Antibody Fv variants against the ATP synthase F1 delta/epsilon subunit N-terminal domain

The target is the ATP synthase F1 complex delta/epsilon subunit N-terminal domain-containing protein from an unclassified Candidatus Omnitrophota bacterium.

Target sequence (its residues carry no prefix below): MFKVTLLTPKEQLYIGLALKVILPTQEGEITILDFHQPILSRLAQGVISVDDRWLFKIKDGIAQMSGLELLGMVET

Starting design, with heavy-chain residues marked H:, light-chain residues marked L:, and each chain numbered straight through from its first residue: VH: DVQLKQSGPGLVQPSQSLSITCTVSGFSLTSHSVHWVRQSPGKGLEWLGVIWLDGETRYNAAFISRLTISKDNSKSQVFFKMNSLQANDTGIYYCGRAYALARLDYWGQGTSVTVSS VL: DIQMTQTTSSLSASLGDRVTISCRASQDIDDFLNWYQQKPDGTVKLLIYYADNLQSGVPSRFSGSGSGTDYSLTISNLEQEDIATYFCQQGYTLPATFGGGTKLEIK

Modelled complex:
């Protein structure tokens, strides 16, 4: 499990633990699991999925994975 | 090599229970959710329920009183049990691996279920 | 629940044809629309996800389009192996719901 924080300039979309996050990128969808290497990725228009259960449609954003924490700064 | 293999065909007497085991390979039940869908002459394709990565479930409201989905992650098995079957429950029952957005990217071969009188 | 409607239940076409199968949702599903192929033996494959993304391993003669409530699957250069029933499905909210299917036959 890792901590996930998804934010917009105005609100918190998700804060909690997760087993899997799927991020939309220009090269396609990428999957973040436990022990993922450090990554900084620009997000494309698409859908962020948390544990195949919570879905967040976004227009753009940036995601950073470091240690056991994923931080997403997105625009909806 | 993603595969979902379902238990053999089922002949079920009215009011009895249906049990199907979906054995998966090529992925972990801790990295993908599994959904159940049936196909019947009267209603076409119907979503029945899901079991998520952490073992939490959700069921179609029409089936919630008689449907149980569970899994054993270490055995790579998902279990489907539906009680009190009637003739209109006749159909083909599928398990499917989901990938975001209830996207069923791989399906089991289906289990043909006949509820005879 | 979101209702999915495929008004054409059966379609007949010739090899090499271009066919289009329509799907309508009872409300905006924001491109959360998948297309599946069910072969006569009952096997089911995902073709298109998120309205217009081609699933890996699916021939490029399949394509998806649409938005909001109206979506389409197009098969160009129809081949014998394309004899199947095609279903749309929304993944916007649970329960996931399916269209009634469109059976494609080669004449």

The structures and every effect on binding described here are computed, not measured in an experiment.

1. The first variant carries two substitutions in the starting design, which serves as the first reference: H:A100→V in CDR-H3 and L:F32→E in CDR-L1. It ranks far lower in predicted affinity, and the reference stays. In the reference, H:A100 makes only slight contact with target S49 and D52, while L:F32 rests on V47 and L55. The variant's modelled pose is too uncertain to read new contacts from. A likely contributor is the acid placed where an aromatic ring had covered two apolar target residues, but the pair doesn't separate the two effects.

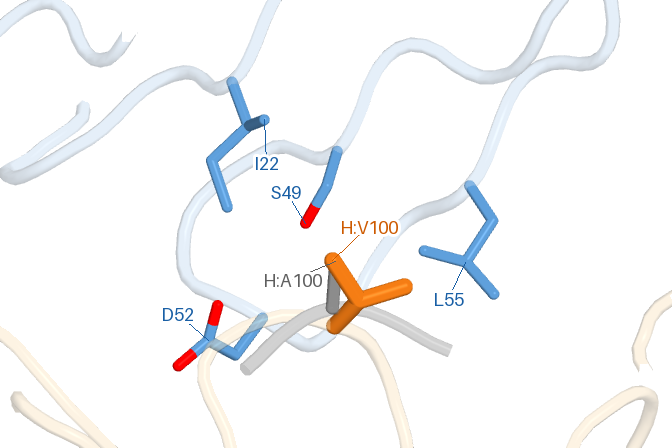
Close-up of H:A100→V laid onto the earlier design's pose, with the old side chain gray, the new one orange and target residues I22, S49, D52 and L55 blue. The close-ups each come from a single predicted structure, whose polar contacts are dashed; the text counts only contacts that most of the models share.

2. H:A100→S is tried alone, and the predicted effect is neutral; the reference is kept. Alanine's light contact with S49 and D52 becomes an equally light contact with I22, S49, D52 and L55. Serine is small, like alanine, so it probably adds too little surface to matter, even though it comes near more of the target.

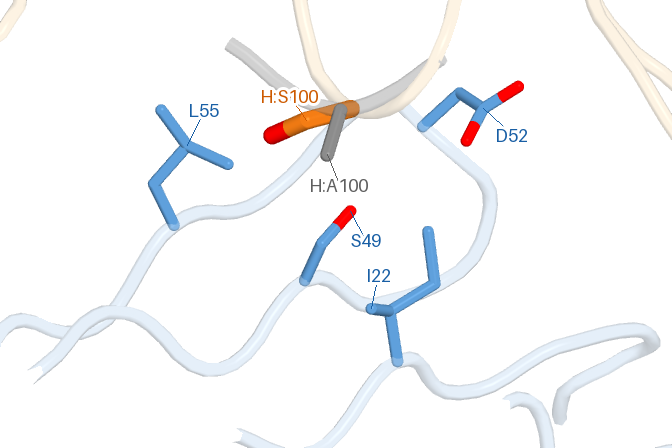
Close-up of H:A100→S with target residues I22, S49, D52 and L55.

3. H:W52→Y, in CDR-H2, leaves predicted affinity about where it was, so the reference doesn't change. The tryptophan side chain hydrogen-bonds to the backbone of D52 and lies against D52 and R53. Tyrosine keeps only the contact with R53, while neighboring H:D54 gains a salt bridge to that same arginine. The new ionic contact may offset what is lost at D52.

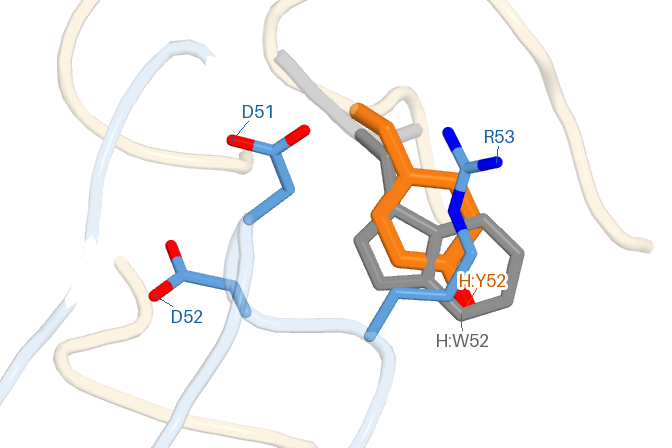
Close-up of H:W52→Y with target residues D51, D52 and R53.

4. The next variant pairs H:L53→I in CDR-H2 with H:A98→L in CDR-H3. Predicted affinity falls sharply, and neither substitution is kept. H:L53 sits on the loop side of the site, covering L19, K20, D51 and D52; H:A98 only grazes D52. With no trustworthy pose for the variant, the contacts can't say which change does the harm. Isoleucine is as apolar as leucine, so if position 53 is responsible, side-chain shape is a more likely cause than polarity.

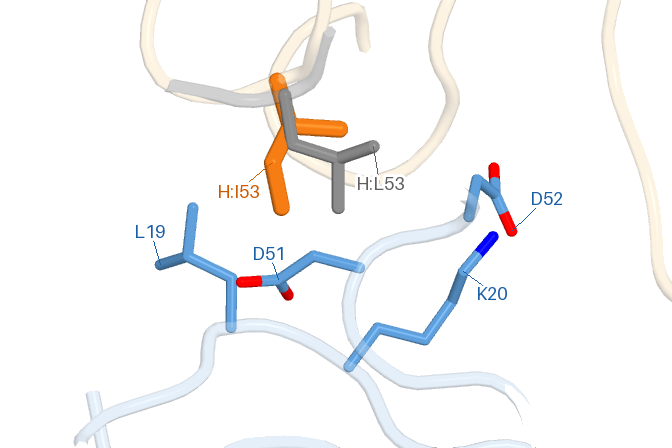
Close-up of H:L53→I laid onto the earlier design's pose, with target residues L19, K20, D51 and D52.

5. H:L53→V is combined with L:G91→S in CDR-L3, and the pair ranks lower than the reference, which is retained. Valine stays apolar but is smaller than the leucine that covers L19, K20, D51 and D52. L:G91 has only a marginal contact with L55. The model again gives no dependable placement for either new residue. Lost bulk at position 53 is a plausible reason, though the serine can't be excluded.

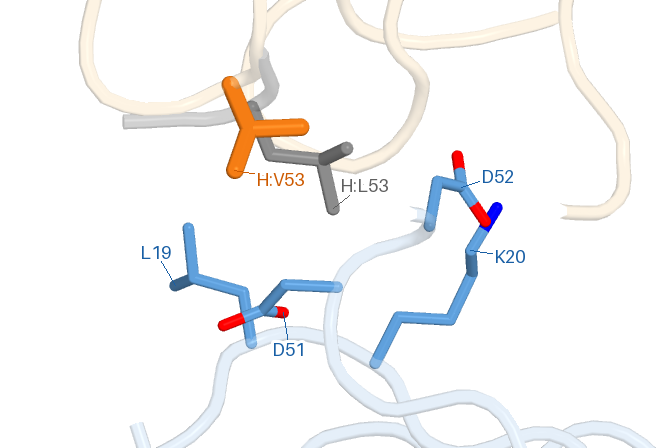
Close-up of H:L53→V with target residues L19, K20, D51 and D52.

6. With H:L101→W in CDR-H3 and L:G91→L in CDR-L3, the variant ranks level with the reference, and neither substitution is carried forward. H:L101 rests on L55; the tryptophan covers both L55 and R53, and its backbone pairs with that of D52. H:Y99 and L:D30 also gain backbone hydrogen bonds, to K20 and K57. On the other side of the ledger, L:L91 makes no lasting contact with the target and H:L53 loses its hold on K20. The contacts alone don't explain why the gains bring no predicted benefit.

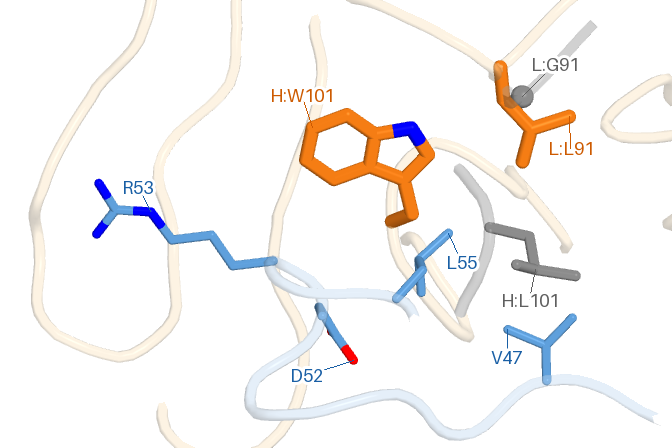
Close-up of H:L101→W and L:G91→L with target residues V47, D52, R53 and L55.

7. Two leucines change together here, H:L53→E and H:L101→Y. The predicted effect is strongly negative, and the reference stands. In the reference, H:L53 covers L19, K20, D51 and D52, and H:L101 covers L55. The variant's pose can't be relied on. Glutamate would bring negative charge toward D51 and D52, which probably hurts, but the tyrosine's share remains unknown.

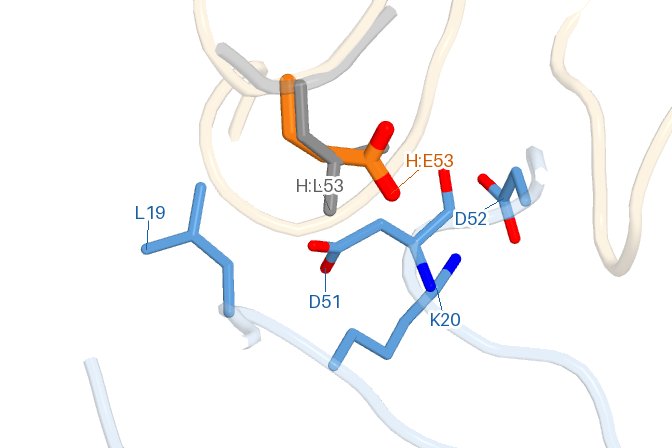
Close-up of H:L53→E with target residues L19, K20, D51 and D52.

8. H:W52→L and H:L101→R form the next variant, which ranks far below the reference and is set aside. The first removes an aromatic side chain that bonds to the D52 backbone and rests on D52 and R53. The second swaps an apolar contact with L55 for a positive charge. No reliable pose shows where the new residues go. Since tyrosine at position 52 was neutral, the arginine, close to apolar L55 and like-charged R53, is a reasonable suspect, though not a proven one.

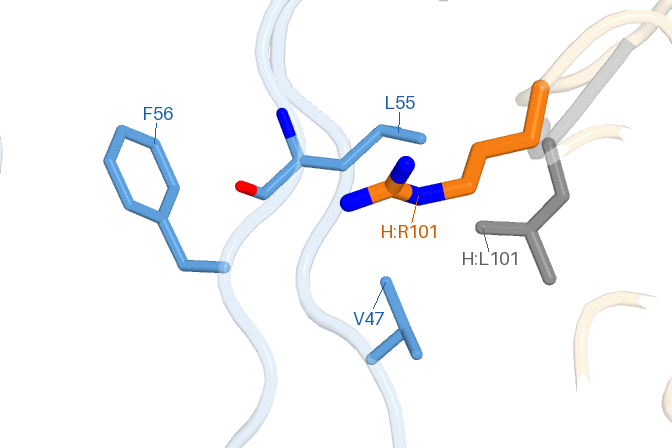
Close-up of H:L101→R laid onto the earlier design's pose, with target residues V47, L55 and F56.

9. The neighboring CDR-H2 substitutions H:L53→Y and H:D54→E lower predicted affinity, and the reference is unchanged. Tyrosine still covers L19 and D51 and adds a hydrogen bond to D51, but the contacts with K20 and D52 disappear. H:D54 had only a slight contact with L19; the glutamate comes close to D51, and H:S33 loses its backbone hydrogen bond to D52. Repulsion between the glutamate and D51 may contribute, with the two changes not separable.

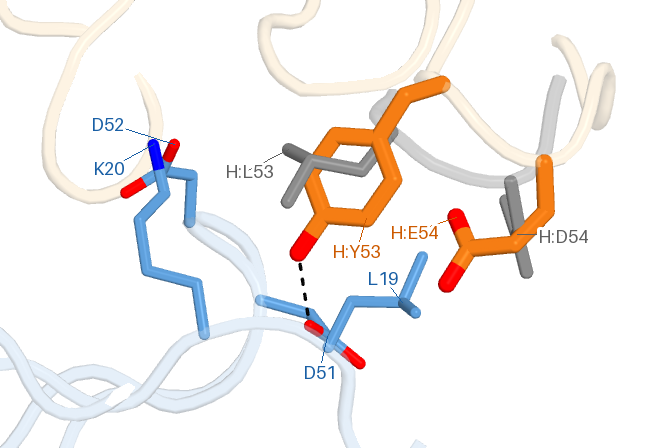
Close-up of H:L53→Y and H:D54→E with target residues L19, K20, D51 and D52.

10. H:Y99→E in CDR-H3 is joined by L:Y50→W in CDR-L2. Predicted affinity rises by a large margin, and this variant becomes the new reference with both substitutions. H:Y99 had rested on I22; the glutamate makes only light contact with K20, I22 and D52. L:W50 covers V47 just as the tyrosine did, and L:D30 gains a backbone hydrogen bond to K57. A negative charge near K20 may help, but these modest contacts don't account for so large a gain, and the pair leaves the credit undivided.

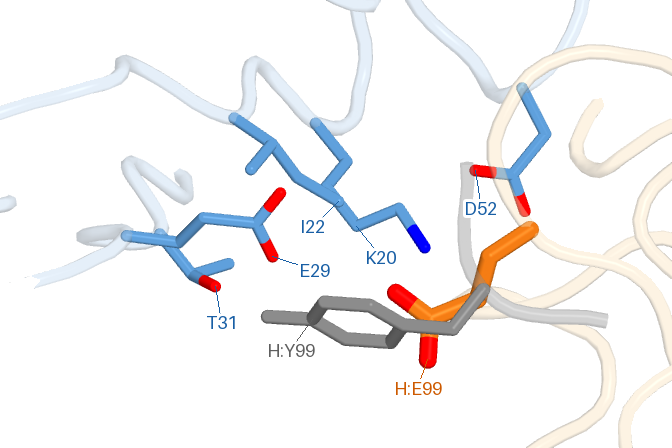
Close-up of H:Y99→E with target residues K20, I22, E29, T31 and D52.

11. On the new reference, H:A100→D is tested by itself and ranks lower, so alanine stays. The alanine's backbone hydrogen-bonds to D52. In the variant that bond is gone, as is the backbone pairing between H:L101 and D52, and the aspartate lies against L55. H:S33 gains a hydrogen bond to D52, evidently not enough to compensate. A charged side chain against an apolar one is probably a poor match.

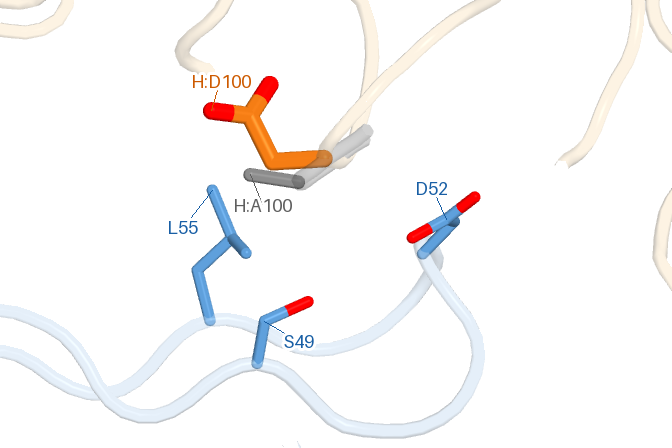
Close-up of H:A100→D with target residues S49, D52 and L55.

12. H:H32→N in CDR-H1 and H:A100→Y in CDR-H3 come together, and the variant ranks higher than the reference. Both are carried forward. Asparagine repeats histidine's slight contact with K20 and D52. The tyrosine reaches much further than alanine: it covers I22, E29, V47, S49 and L55, hydrogen-bonds to E29, and keeps the backbone bond to D52. H:E99 now also rests on D52, whereas H:W52 loses its bond to the D52 backbone and L:D31 its salt bridge to K57. The tyrosine's broad aromatic surface is the likelier source of the gain, although it was not tested without the asparagine.

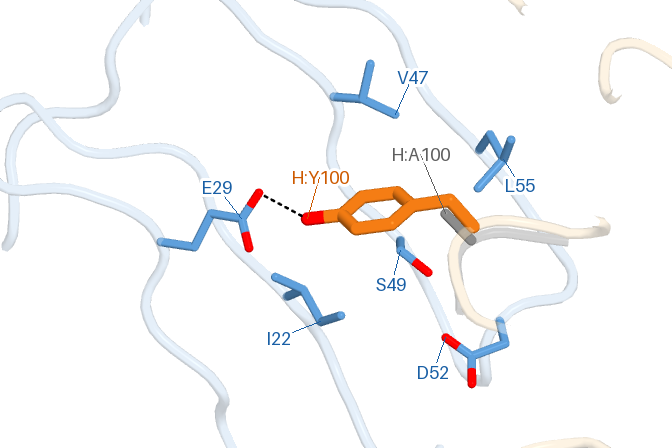
Close-up of H:A100→Y with target residues I22, E29, V47, S49, D52 and L55.

13. H:S33→Q in CDR-H1 and H:E99→D in CDR-H3 make a variant with a large negative predicted effect; the reference holds. Glutamine gains contact, resting on D52 and bonding to its backbone. At position 99, the glutamate's salt bridge to K20 and its packing against D52 give way to slight contacts with I22, S49 and D52. H:Y100 also loses V47, and H:L101 loses R53. Salt bridges gained by H:D54 with R53 and L:D31 with K57 don't rescue the ranking. Aspartate is shorter than glutamate, which may explain the lost K20 contact, but the glutamine could matter too.

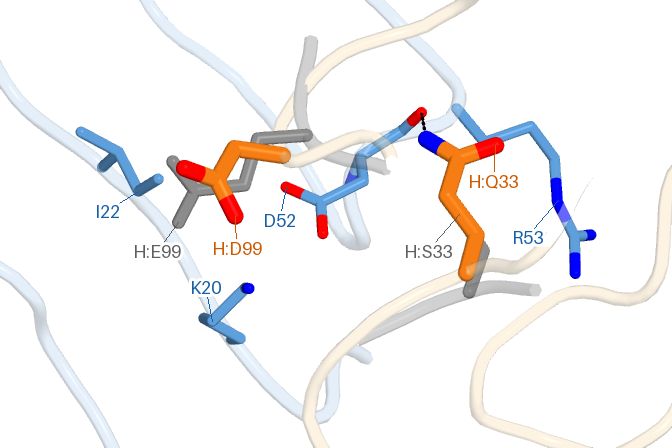
Close-up of H:E99→D and H:S33→Q with target residues K20, I22, D52 and R53.

14. Two large CDR-H3 side chains are cut back at once, H:Y100→S and H:L101→A. The variant falls far below the reference in predicted affinity and is dropped. Serine keeps the backbone bond to D52 and adds a hydrogen bond to S49, but the tyrosine's wide contact and its bond to E29 vanish. Alanine still touches L55 and pairs with the D52 backbone, but no longer covers R53. H:R103 gains a salt bridge to E29. Loss of buried side-chain surface is the probable cause, shared in unknown proportion.

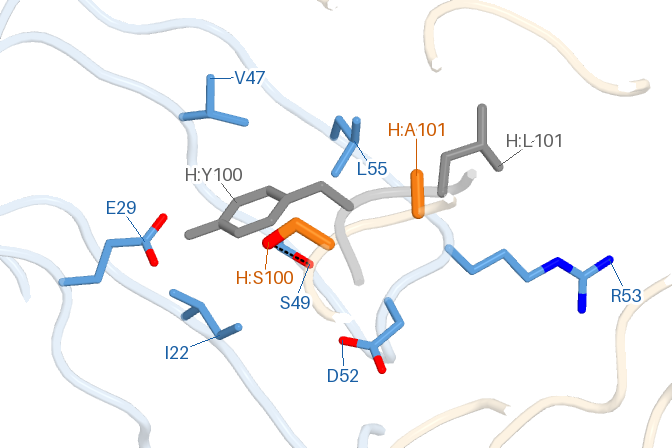
Close-up of H:Y100→S and H:L101→A with target residues I22, E29, V47, S49, D52, R53 and L55.

15. H:L53→V returns, now without a partner, and ranks far lower; leucine remains. The valine still covers L19 and D51 but loses K20. H:E99 shifts as well, giving up D52 for I22 and a backbone hydrogen bond to S49. Because only one residue changes, the predicted loss belongs to this substitution. Valine's smaller side chain, covering less of the target, is the simplest explanation.

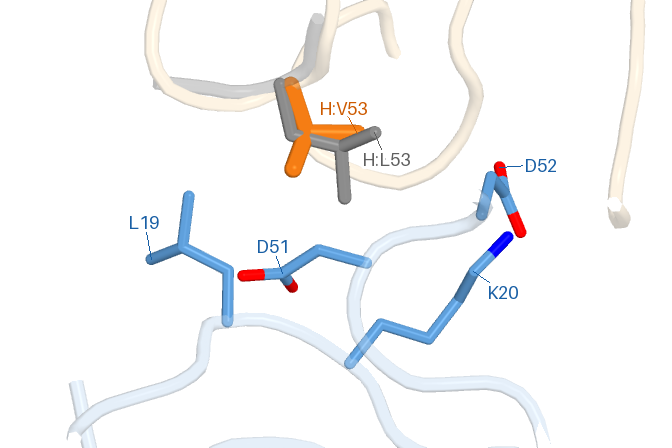
Close-up of H:L53→V with target residues L19, K20, D51 and D52.

16. In this variant H:Y100→N is paired with L:G91→V, and predicted affinity falls; the reference is untouched. Asparagine hydrogen-bonds to S49 and keeps the backbone bond to D52, but the tyrosine's contacts with I22, E29, V47 and L55 are lost. H:E99 leaves D52 and comes near the like-charged E29. L:V91 has the same faint contact with L55 as glycine. The small polar side chain probably can't replace the aromatic one, though the valine's effect isn't isolated.

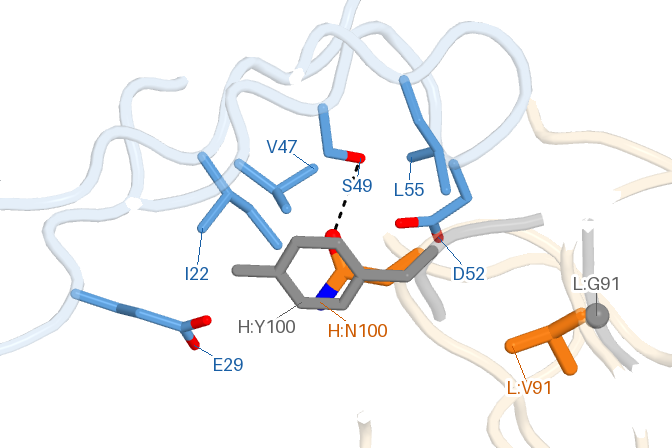
Close-up of H:Y100→N and L:G91→V with target residues I22, E29, V47, S49, D52 and L55.

17. H:E56→D in CDR-H2 and L:D30→S in CDR-L1 leave the ranking essentially unchanged, and neither is adopted. The shorter acid at position 56 preserves the salt bridge to R53. Serine at L:30 keeps the backbone hydrogen bond to K57 and replaces the aspartate's salt bridge with a hydrogen bond. Retaining polar partners for both basic residues probably explains the small difference.

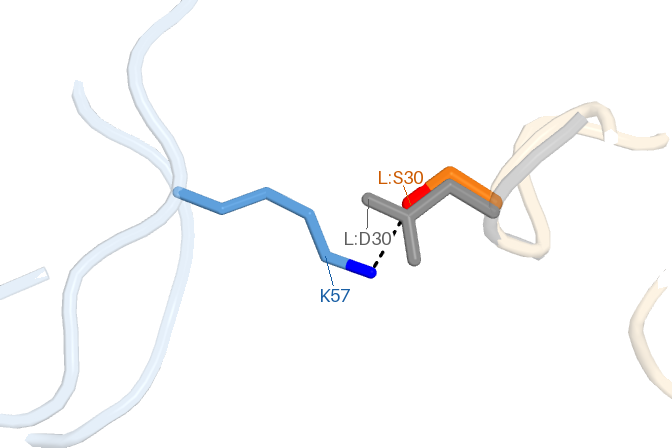
Close-up of L:D30→S with target residue K57.

18. H:R58→D, in CDR-H2, is tested alone. The predicted effect is positive, and the substitution enters the reference. The arginine had no lasting contact with the target; the aspartate forms a salt bridge with R53, while H:E56 loses its own. The number of partners for R53 therefore hardly changes, but a positive charge in its neighborhood becomes a negative one, which is the likely benefit.

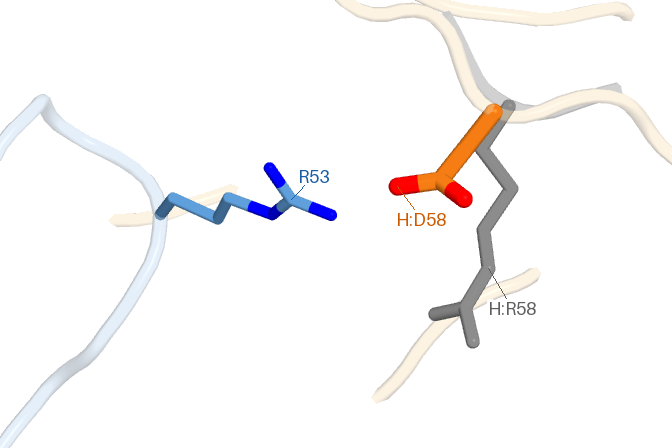
Close-up of H:R58→D with target residue R53.

The best design is this last reference, which combines H:H32→N, H:R58→D, H:Y99→E, H:A100→Y and L:Y50→W. It ranks far higher in predicted affinity than the starting design, and its modelled interface is confident.

Final design: VH: DVQLKQSGPGLVQPSQSLSITCTVSGFSLTSNSVHWVRQSPGKGLEWLGVIWLDGETDYNAAFISRLTISKDNSKSQVFFKMNSLQANDTGIYYCGRAEYLARLDYWGQGTSVTVSS VL: DIQMTQTTSSLSASLGDRVTISCRASQDIDDFLNWYQQKPDGTVKLLIYWADNLQSGVPSRFSGSGSGTDYSLTISNLEQEDIATYFCQQGYTLPATFGGGTKLEIK

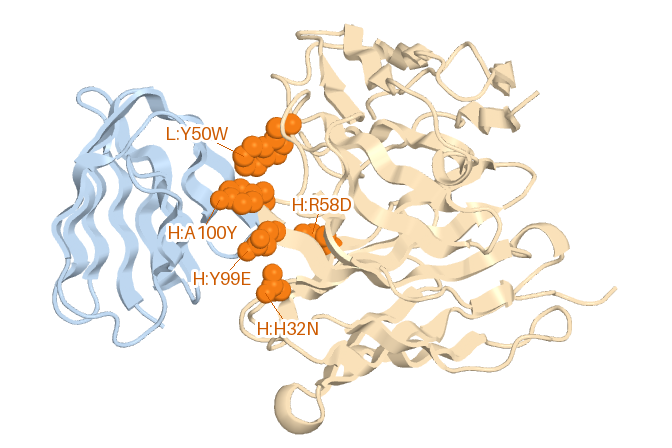
The whole final complex, with the target pale blue, the binder pale orange and the side chains that differ from the start shown as orange spheres.

What this target wants from a binder

The predictions favor a heavy-chain interface that matches an apolar patch and its charged surroundings separately. Over I22, V47 and L55, H:100 does best with a large aromatic side chain: tyrosine arrived in a higher-ranking pair, and serine and asparagine later appeared in lower-ranking ones. H:L53 is the clearest position to leave alone. Valine is worse there by itself, and isoleucine, glutamate and tyrosine all belong to variants that rank lower. H:101 favors a sizable apolar residue near L55; tryptophan is tolerated, while tyrosine, arginine and alanine occur only in poor pairs.

The basic residues call for acids. Aspartate at H:58, facing R53, is the best-supported charge change because it was tested alone. Glutamate at H:99 suits K20, although it came in with L:Y50→W, and the shorter aspartate was tried only beside H:S33→Q. At H:56 either acid seems acceptable, and at L:30 either aspartate or serine can serve K57, with the caution that these two were changed together. H:52 accepts tryptophan or tyrosine near R53. On the light chain, aromatic residues at L:32 and L:50 cover V47, but their separate value is unresolved, as is that of every change at L:91.

What to avoid is small or charged side chains over the apolar patch, and added acids crowding D51, D52 or E29. The second is a tendency, not a rule, since H:E99 sits close to D52 in the best design while also pairing with K20.